Client: The target is small ribosomal subunit protein bS16, from the Terrabacteria group: MAVKIRLKRMGAKKKPFYRIVVADSRSPRDGRFIETIGTYNPVAEPAEIKIDEELALKWLQNGAKPSDTRSLLSKQGLLEKFHNLKYGK

The starting antibody Fv is: VH: QVQLVQSGAEVKKPGASVKVSCKASGYTSRFTKMNWMRQAPGQGLEWMGWIHPDLGVTTYADKFQGRVTFTLDTSISTAYMELSRLRSDDTAVYYCAREISDKETGALAKWGQGTLVTVSS VL: DVVMTQSPLSLPVTLGQPASISCRSSQSLLHSNGNNYLHWYLQKPGQSPQLLIYLASNRGWGVPDRFSGSGSGTDFTLKISRVEAEDVGVYYCMQTNQGPRTFGQGTKLEIK

Folding the sequences together gives this model.
Amino acid sequence: MAVKIRLKRMGAKKKPFYRIVVADSRSPRDGRFIETIGTYNPVAEPAEIKIDEELALKWLQNGAKPSDTRSLLSKQGLLEKFHNLKYGK
Amino acid sequence: QVQLVQSGAEVKKPGASVKVSCKASGYTSRFTKMNWMRQAPGQGLEWMGWIHPDLGVTTYADKFQGRVTFTLDTSISTAYMELSRLRSDDTAVYYCAREISDKETGALAKWGQGTLVTVSS
Amino acid sequence: DVVMTQSPLSLPVTLGQPASISCRSSQSLLHSNGNNYLHWYLQKPGQSPQLLIYLASNRGWGVPDRFSGSGSGTDFTLKISRVEAEDVGVYYCMQTNQGPRTFGQGTKLEIK
Repeated sequence: MAVKIRLKRMGAKKKPFYRIVVADSRSPRDGRFIETIGTYNPVAEPAEIKIDEELALKWLQNGAKPSDTRSLLSKQGLLEKFHNLKYGK
Repeated sequence: QVQLVQSGAEVKKPGASVKVSCKASGYTSRFTKMNWMRQAPGQGLEWMGWIHPDLGVTTYADKFQGRVTFTLDTSISTAYMELSRLRSDDTAVYYCAREISDKETGALAKWGQGTLVTVSS
Repeated sequence: DVVMTQSPLSLPVTLGQPASISCRSSQSLLHSNGNNYLHWYLQKPGQSPQLLIYLASNRGWGVPDRFSGSGSGTDFTLKISRVEAEDVGVYYCMQTNQGPRTFGQGTKLEIK
């Protein structure tokens, strides 16, 4: 089963807020998702990024592919940690 | 190695609009906000707002709300700032600036060269 | 809005001597994550601003180690251990802890 790590938009029109979700790659963006792994508030100062790192790494190791979340996961150092777990010691 | 190149100087009359471009060249992070500032002649820096390059989300300082619009053309890596209903006190150098890419600090690591907009009757 | 107040506004310095610039905020810039969201820039004559210090105390890329930042909460300082001719310009502090983002008035550093 192919899964993606995507942003799901929540919140008001001028107060965007996002959940970071794992979803089946065939699901519509607004549709069914498997699990929430975090939140992102881009309009907060400073911006708020909250990710369950252990859960995110679990899904990455299970083959979940970041889509619109790649930059957020990179900023949190999770893509580097995932790479080190996969190819490091 | 990232460069921000802004469009050239503009002379406008009161009531007109101006659109300043800011093109990113070299390697650019899509997860850093593009900020806009201005500096009137002989004056300090003033933050106008930012646009999130991936999400298109904008924030404008209250002073400019309703007169300024930030947009993106991602196909050419270019951000735009449009300021309408220009007044003589909008005469300033306008800057775009990119934040540091590895943290959500808001620190402005790279600045464009500035665009002088002169508003005179 | 968070008001950023710099002092002095004009700073004449003899070459080779230290310089110190103060920045005070009307609200604490210390975030619950332990960071102070206060940054310093230098605008040399005729140039765009350039980043010197971010998060109160971290030097930006390529910034000489004679520049240092300190402070927490509402009271921050930029120090230059030995002023060089290339340090002439206007120094700004900026906060990013609360929207709208705001700058201090600037401190003009000159060689006397």

Consultant: Nothing here comes from an assay; the structures and the effects on binding are all predictions.

Client: Numbering each chain sequentially, how do VH F31Y, VH S101T and VL R101D together change affinity?

Consultant: They probably lower it sharply. In the starting design, VH Phe31 rests against target Ser71, VH Ser101 grazes target Lys75, and VL Arg101 forms a salt bridge with target Glu45. The candidate has no reliable pose. Placing aspartate opposite glutamate is a plausible cause, though that substitution isn't isolated.

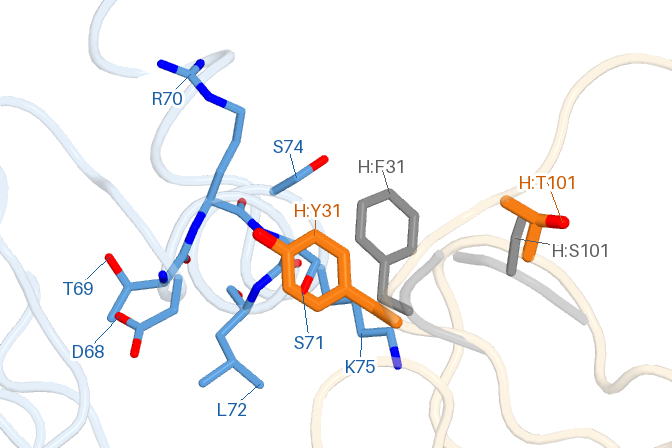
VH F31Y and S101T overlaid on the starting pose near target Ser71 and Lys75, with old side chains gray, new ones orange and target residues blue. These views use one predicted model apiece and draw its polar contacts as dashes; only those that persist from model to model count as bonds in the text.

Client: How does VL Y37W alter the interaction?

Consultant: It is predicted to diminish it. VL Tyr37 lies against target Pro46, and the larger tryptophan may not fit there, but its placement is uncertain.

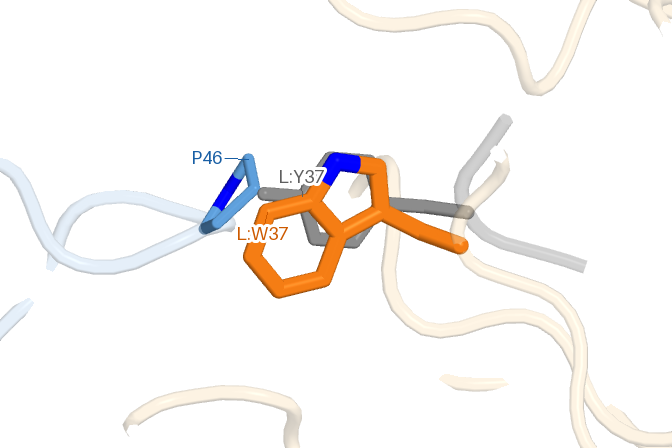
VL Y37W beside target Pro46.

Client: Tell me whether VH F31Y alone affects binding.

Consultant: It doesn't appear to in the predictions, so the starting design remains the baseline. Tyrosine keeps the contact with target Ser71 and adds a backbone hydrogen bond to target Lys75, to no evident advantage. This suggests the first candidate's loss involves its other substitutions.

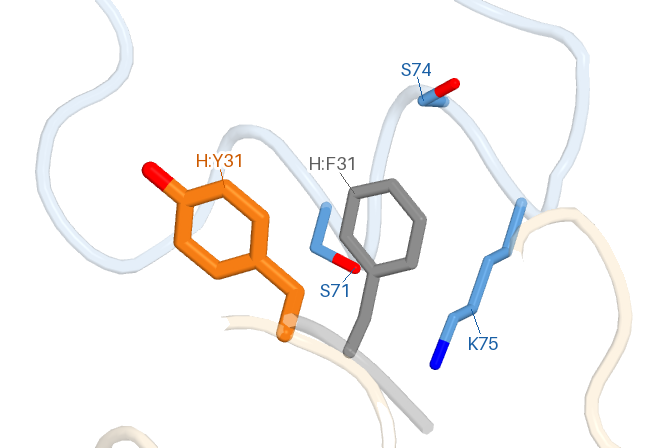
VH F31Y near target Ser71 and Lys75.

Client: Any binding benefit from VH L55R with VH E104I?

Consultant: Yes, a predicted benefit, and this becomes the baseline. VH Leu55 sits among target Leu7, Tyr18, Tyr40 and Pro42; arginine instead hydrogen-bonds to the backbone of target Met10 and lies against target Arg9, despite their like charges. VH Ile104 gives up glutamate's salt bridge to target Lys75, but still contacts target Ile49 and Lys75 and adds Ala47.

The pose also shifts: VH Phe31 reaches target Leu7, while VH Trp50 and His52 lose hydrogen bonds to target Glu45 and Tyr40, respectively. Isoleucine may suit its largely nonpolar patch better, but neither substitution can take the credit alone.

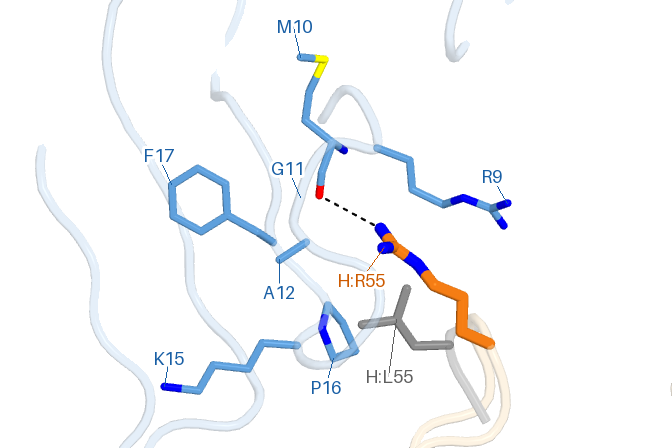
VH L55R near target Arg9 and Met10, with the earlier binder overlaid on the new pose.

Client: Is the candidate with VH D54N, R55Y and T105V worth pursuing?

Consultant: No, it is predicted to bind far worse. VH Asp54 makes a salt bridge with target Arg9 and a hydrogen bond to target Tyr18, VH Arg55 bonds to the target Met10 backbone, and VH Thr105 just brushes target Lys75. Neutralizing the aspartate could be costly, but no dependable pose emerges to confirm it.

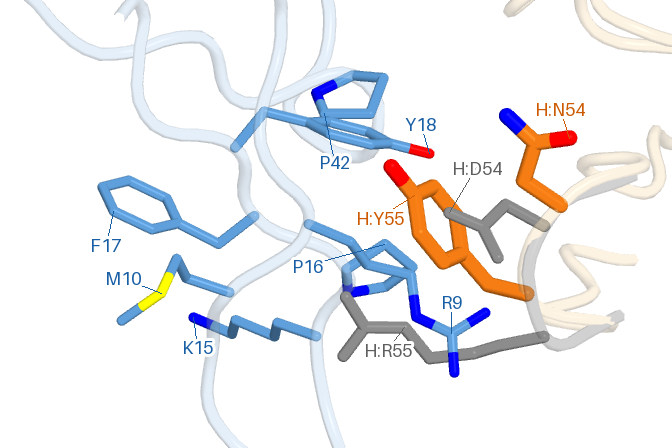
VH D54N and R55Y overlaid on the baseline pose near target Arg9, Met10 and Tyr18.

Client: What do VH V57E and T105W do to affinity?

Consultant: They are expected to lower it greatly. VH Val57 nestles against target Pro16 and Val43, nonpolar partners that would poorly suit a carboxylate. Tryptophan also adds bulk where VH Thr105 scarcely reaches target Lys75. With the pose unresolved, either could be responsible.

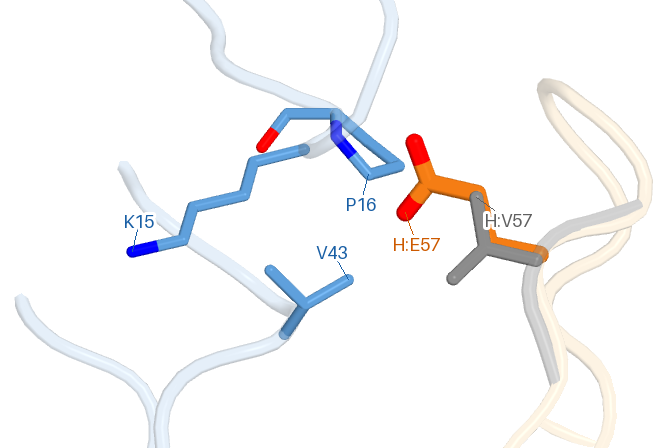
VH V57E overlaid on the baseline pose near target Pro16 and Val43.

Client: State how VH K103R alters the interaction.

Consultant: The modelled interaction is greatly diminished. VH Lys103 fits against target Leu7, Tyr40 and Leu72 and hydrogen-bonds to target Tyr40, Asp68 and Ser71. Arginine retains those bonds but loses the packing, and new contacts from VH Arg55 and Val57 don't compensate. The fit of lysine's slender chain seems to matter beyond its charge.

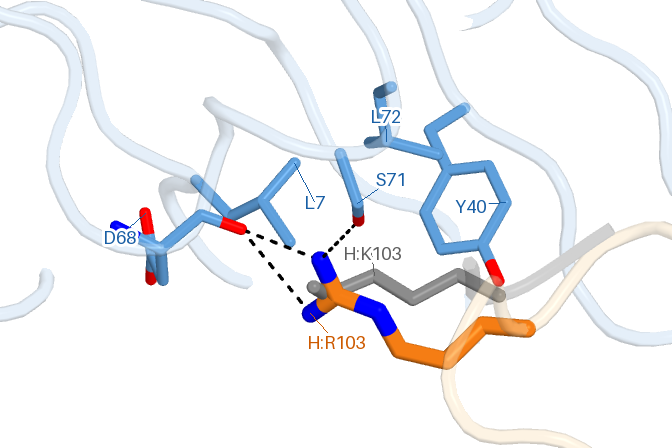
VH K103R among target Leu7, Tyr40, Asp68, Ser71 and Leu72.

Client: Does VL N97D affect binding?

Consultant: It seems to: predicted binding weakens severely. VL Asn97 only skims target Glu45 and Pro46, and the candidate can't be placed with confidence. Repulsion between the new aspartate and that glutamate is a reasonable guess.

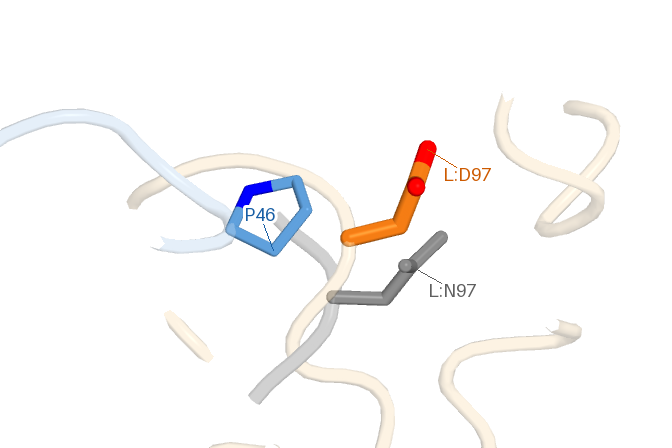
VL N97D near target Pro46.

Client: Any benefit from VH F31V with VL Y37F?

Consultant: None. The pair is a large predicted liability. VH Phe31 contacts target Leu7, Tyr18 and Asp68, whereas valine meets target Tyr40 and Leu72. VH Lys103 also loses its contact with target Leu7 and its backbone bond to target Tyr40. VL Phe37 still lies against target Pro46, so suspicion falls more on the lost VH ring.

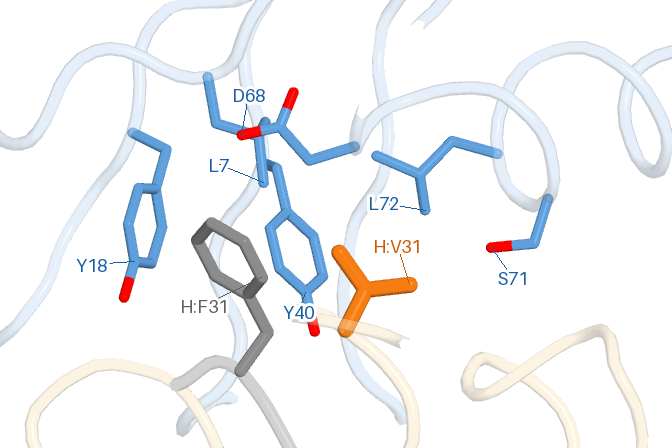
VH F31V among target Leu7, Tyr18, Tyr40, Asp68 and Leu72.

Client: Is VH D102L with VH K103L worth pursuing?

Consultant: No, its computed binding is far worse. VH Leu102 reaches target Leu7 but forfeits aspartate's salt bridge to target Lys75. VH Leu103 holds no stable contact, so lysine's packing and hydrogen bonds both disappear. Hydrophobicity alone apparently can't replace them.

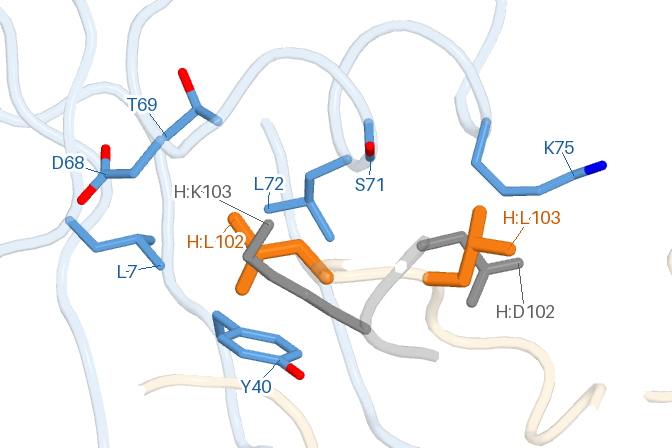
VH D102L and K103L near target Leu7, Tyr40 and Lys75.

Client: How do VH D54E, VH V57L and VL N97L change affinity?

Consultant: The prediction is a steep drop. The VH substitutions lengthen side chains already in contact: Asp54 with target Arg9 and Tyr18, and Val57 with target Pro16 and Val43. VL Asn97, at the fringe of target Glu45 and Pro46, becomes nonpolar. Crowding is possible, but there is no trustworthy pose to show it.

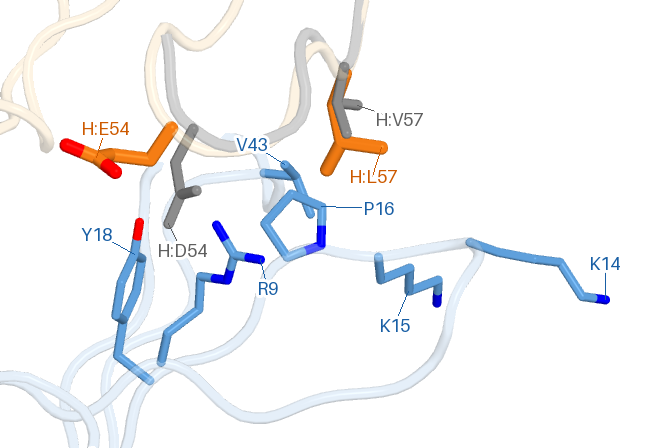
VH D54E and V57L overlaid on the baseline pose near target Arg9, Pro16, Tyr18 and Val43.

Client: What does VL Y54I do to the interaction?

Consultant: It is predicted to diminish it greatly. VL Tyr54 is a framework residue that hardly touches target Lys75, and the candidate's pose is uncertain. The contacts don't explain this loss.

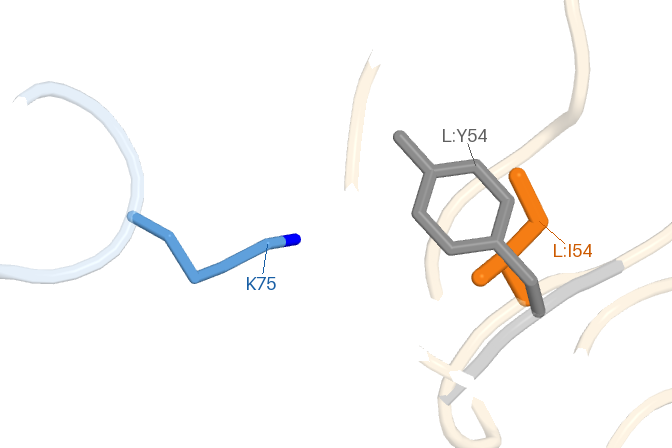
VL Y54I overlaid on the baseline pose near target Lys75.

Client: Tell me whether VH H52L, VH R55L and VL G99H affect binding.

Consultant: They seem to: predicted binding improves, and all three enter the baseline. VH His52 contacts target Tyr18 and Pro42, while its replacement settles against target Tyr40. VH position 55 returns to leucine, leaving target Arg9 and Met10 for Tyr18. VL His99, like the glycine, only grazes target Glu45.

The pose shifts, bringing VH Phe31 onto target Tyr40 and moving VH Arg30 from target Arg29 to Asp68 and Ser71. Nonpolar packing on the tyrosines and less repulsion between arginines may both help, though the contributions can't be separated.

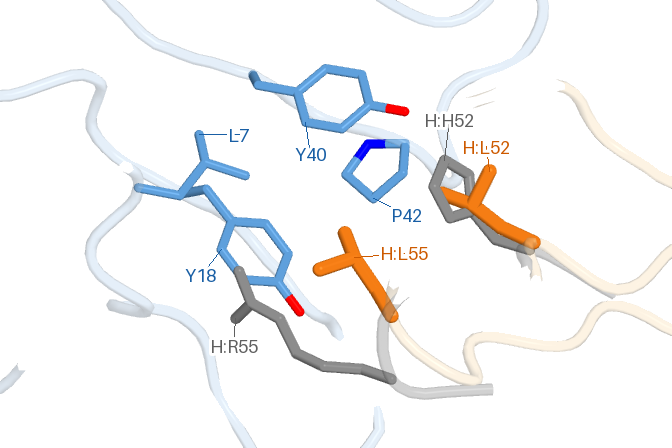
VH H52L and R55L near target Tyr18 and Tyr40, with the earlier binder overlaid on the new pose.

Client: Any binding benefit from VH R30D?

Consultant: Yes, a predicted benefit, so it joins the baseline. VH Arg30 leans on target Asp68 and has a backbone hydrogen bond to target Ser71. Aspartate drops the former, keeps the latter and adds a backbone bond to target Lys75. A shorter, acidic side chain may let the loop sit more comfortably near that lysine.

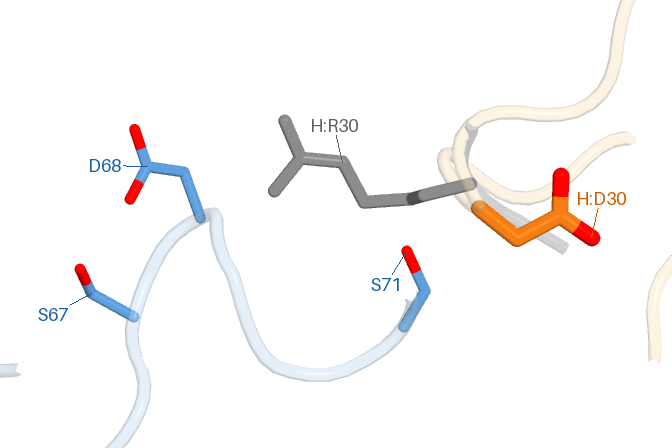
VH R30D near target Asp68 and Ser71.

Client: Is VH L52F with VL T96I worth pursuing?

Consultant: No, it is expected to bind worse. VH Phe52 contacts target Tyr18 and Pro42 in place of Tyr40, while VL position 96 stays marginal to target Glu45 and Pro46. VH Trp50 regains its bond to target Glu45, but VH Asp30 loses its bond to target Ser71 and VH Ile104 leaves target Ala47. The larger ring may disturb the wider fit, though the VL substitution could contribute.

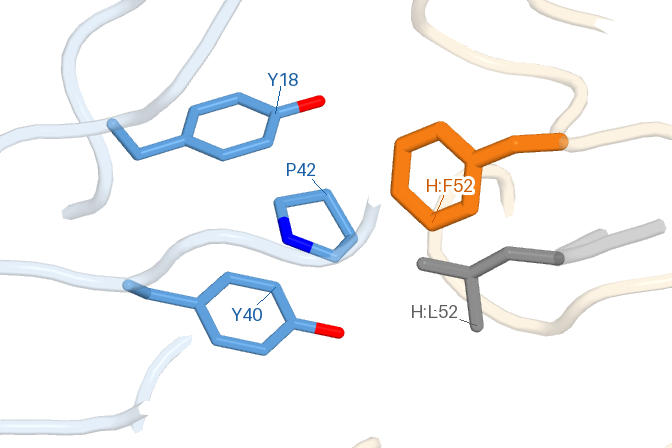
VH L52F near target Tyr18, Tyr40 and Pro42.

Client: How do VH S101G and D102G change affinity?

Consultant: They probably leave it unchanged, and the baseline stays. VH position 101 keeps its backbone hydrogen bond to target Lys75, which VH position 102 only brushes before and after. Both side chains appear dispensable in this pose.

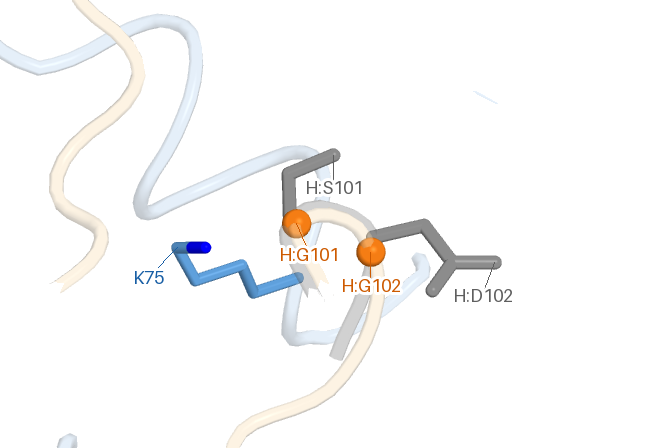
VH S101G and D102G beside target Lys75.

Client: Which design comes out best overall?

Consultant: The one carrying VH R30D, H52L and E104I with VL G99H. It has a confidently modelled interface and is predicted to bind far better than the start: VH: QVQLVQSGAEVKKPGASVKVSCKASGYTSDFTKMNWMRQAPGQGLEWMGWILPDLGVTTYADKFQGRVTFTLDTSISTAYMELSRLRSDDTAVYYCAREISDKITGALAKWGQGTLVTVSS VL: DVVMTQSPLSLPVTLGQPASISCRSSQSLLHSNGNNYLHWYLQKPGQSPQLLIYLASNRGWGVPDRFSGSGSGTDFTLKISRVEAEDVGVYYCMQTNQHPRTFGQGTKLEIK

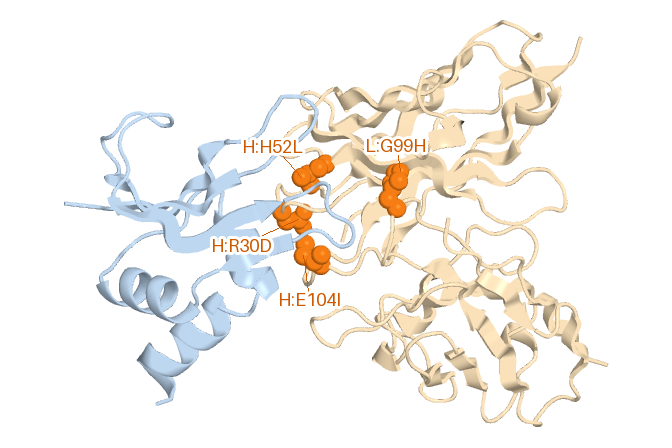
The whole final complex, with the target pale blue, the binder pale orange and side chains that differ from the start as orange spheres.

Client: What does this target want from a binder?

Consultant: The predictions favor a nonpolar core. An aromatic ring at VH 31 covers target Leu7, Tyr40, Asp68 and Leu72, leucines at VH 52 and 55 meet the target's Tyr18 and Tyr40 patch, and VH Ile104 lies along target Ala47, Ile49 and Lys75. On the target's loops, VH Trp50 covers Pro42 and Val43, VH Val57 meets Pro16, and VL His31 and Tyr37 rest on Pro46.

Around that core, they favor polar partners: backbone hydrogen bonds from VH Asp30 to target Ser71 and Lys75 and from VH Ser101 to target Lys75, a bond from VH Lys33 to the target Pro42 backbone, and VL Arg101 paired with target Glu45.

They argue against acidic residues near target Glu45, tryptophan at VL 37 and isoleucine at VL 54. Keeping VH Lys103 is prudent, although that evidence comes from an earlier pose. Shrinking VH Phe31, enlarging VH Leu52 and altering VH Asp54 or Val57 also look unfavorable, with less certainty because those substitutions appear only in combinations.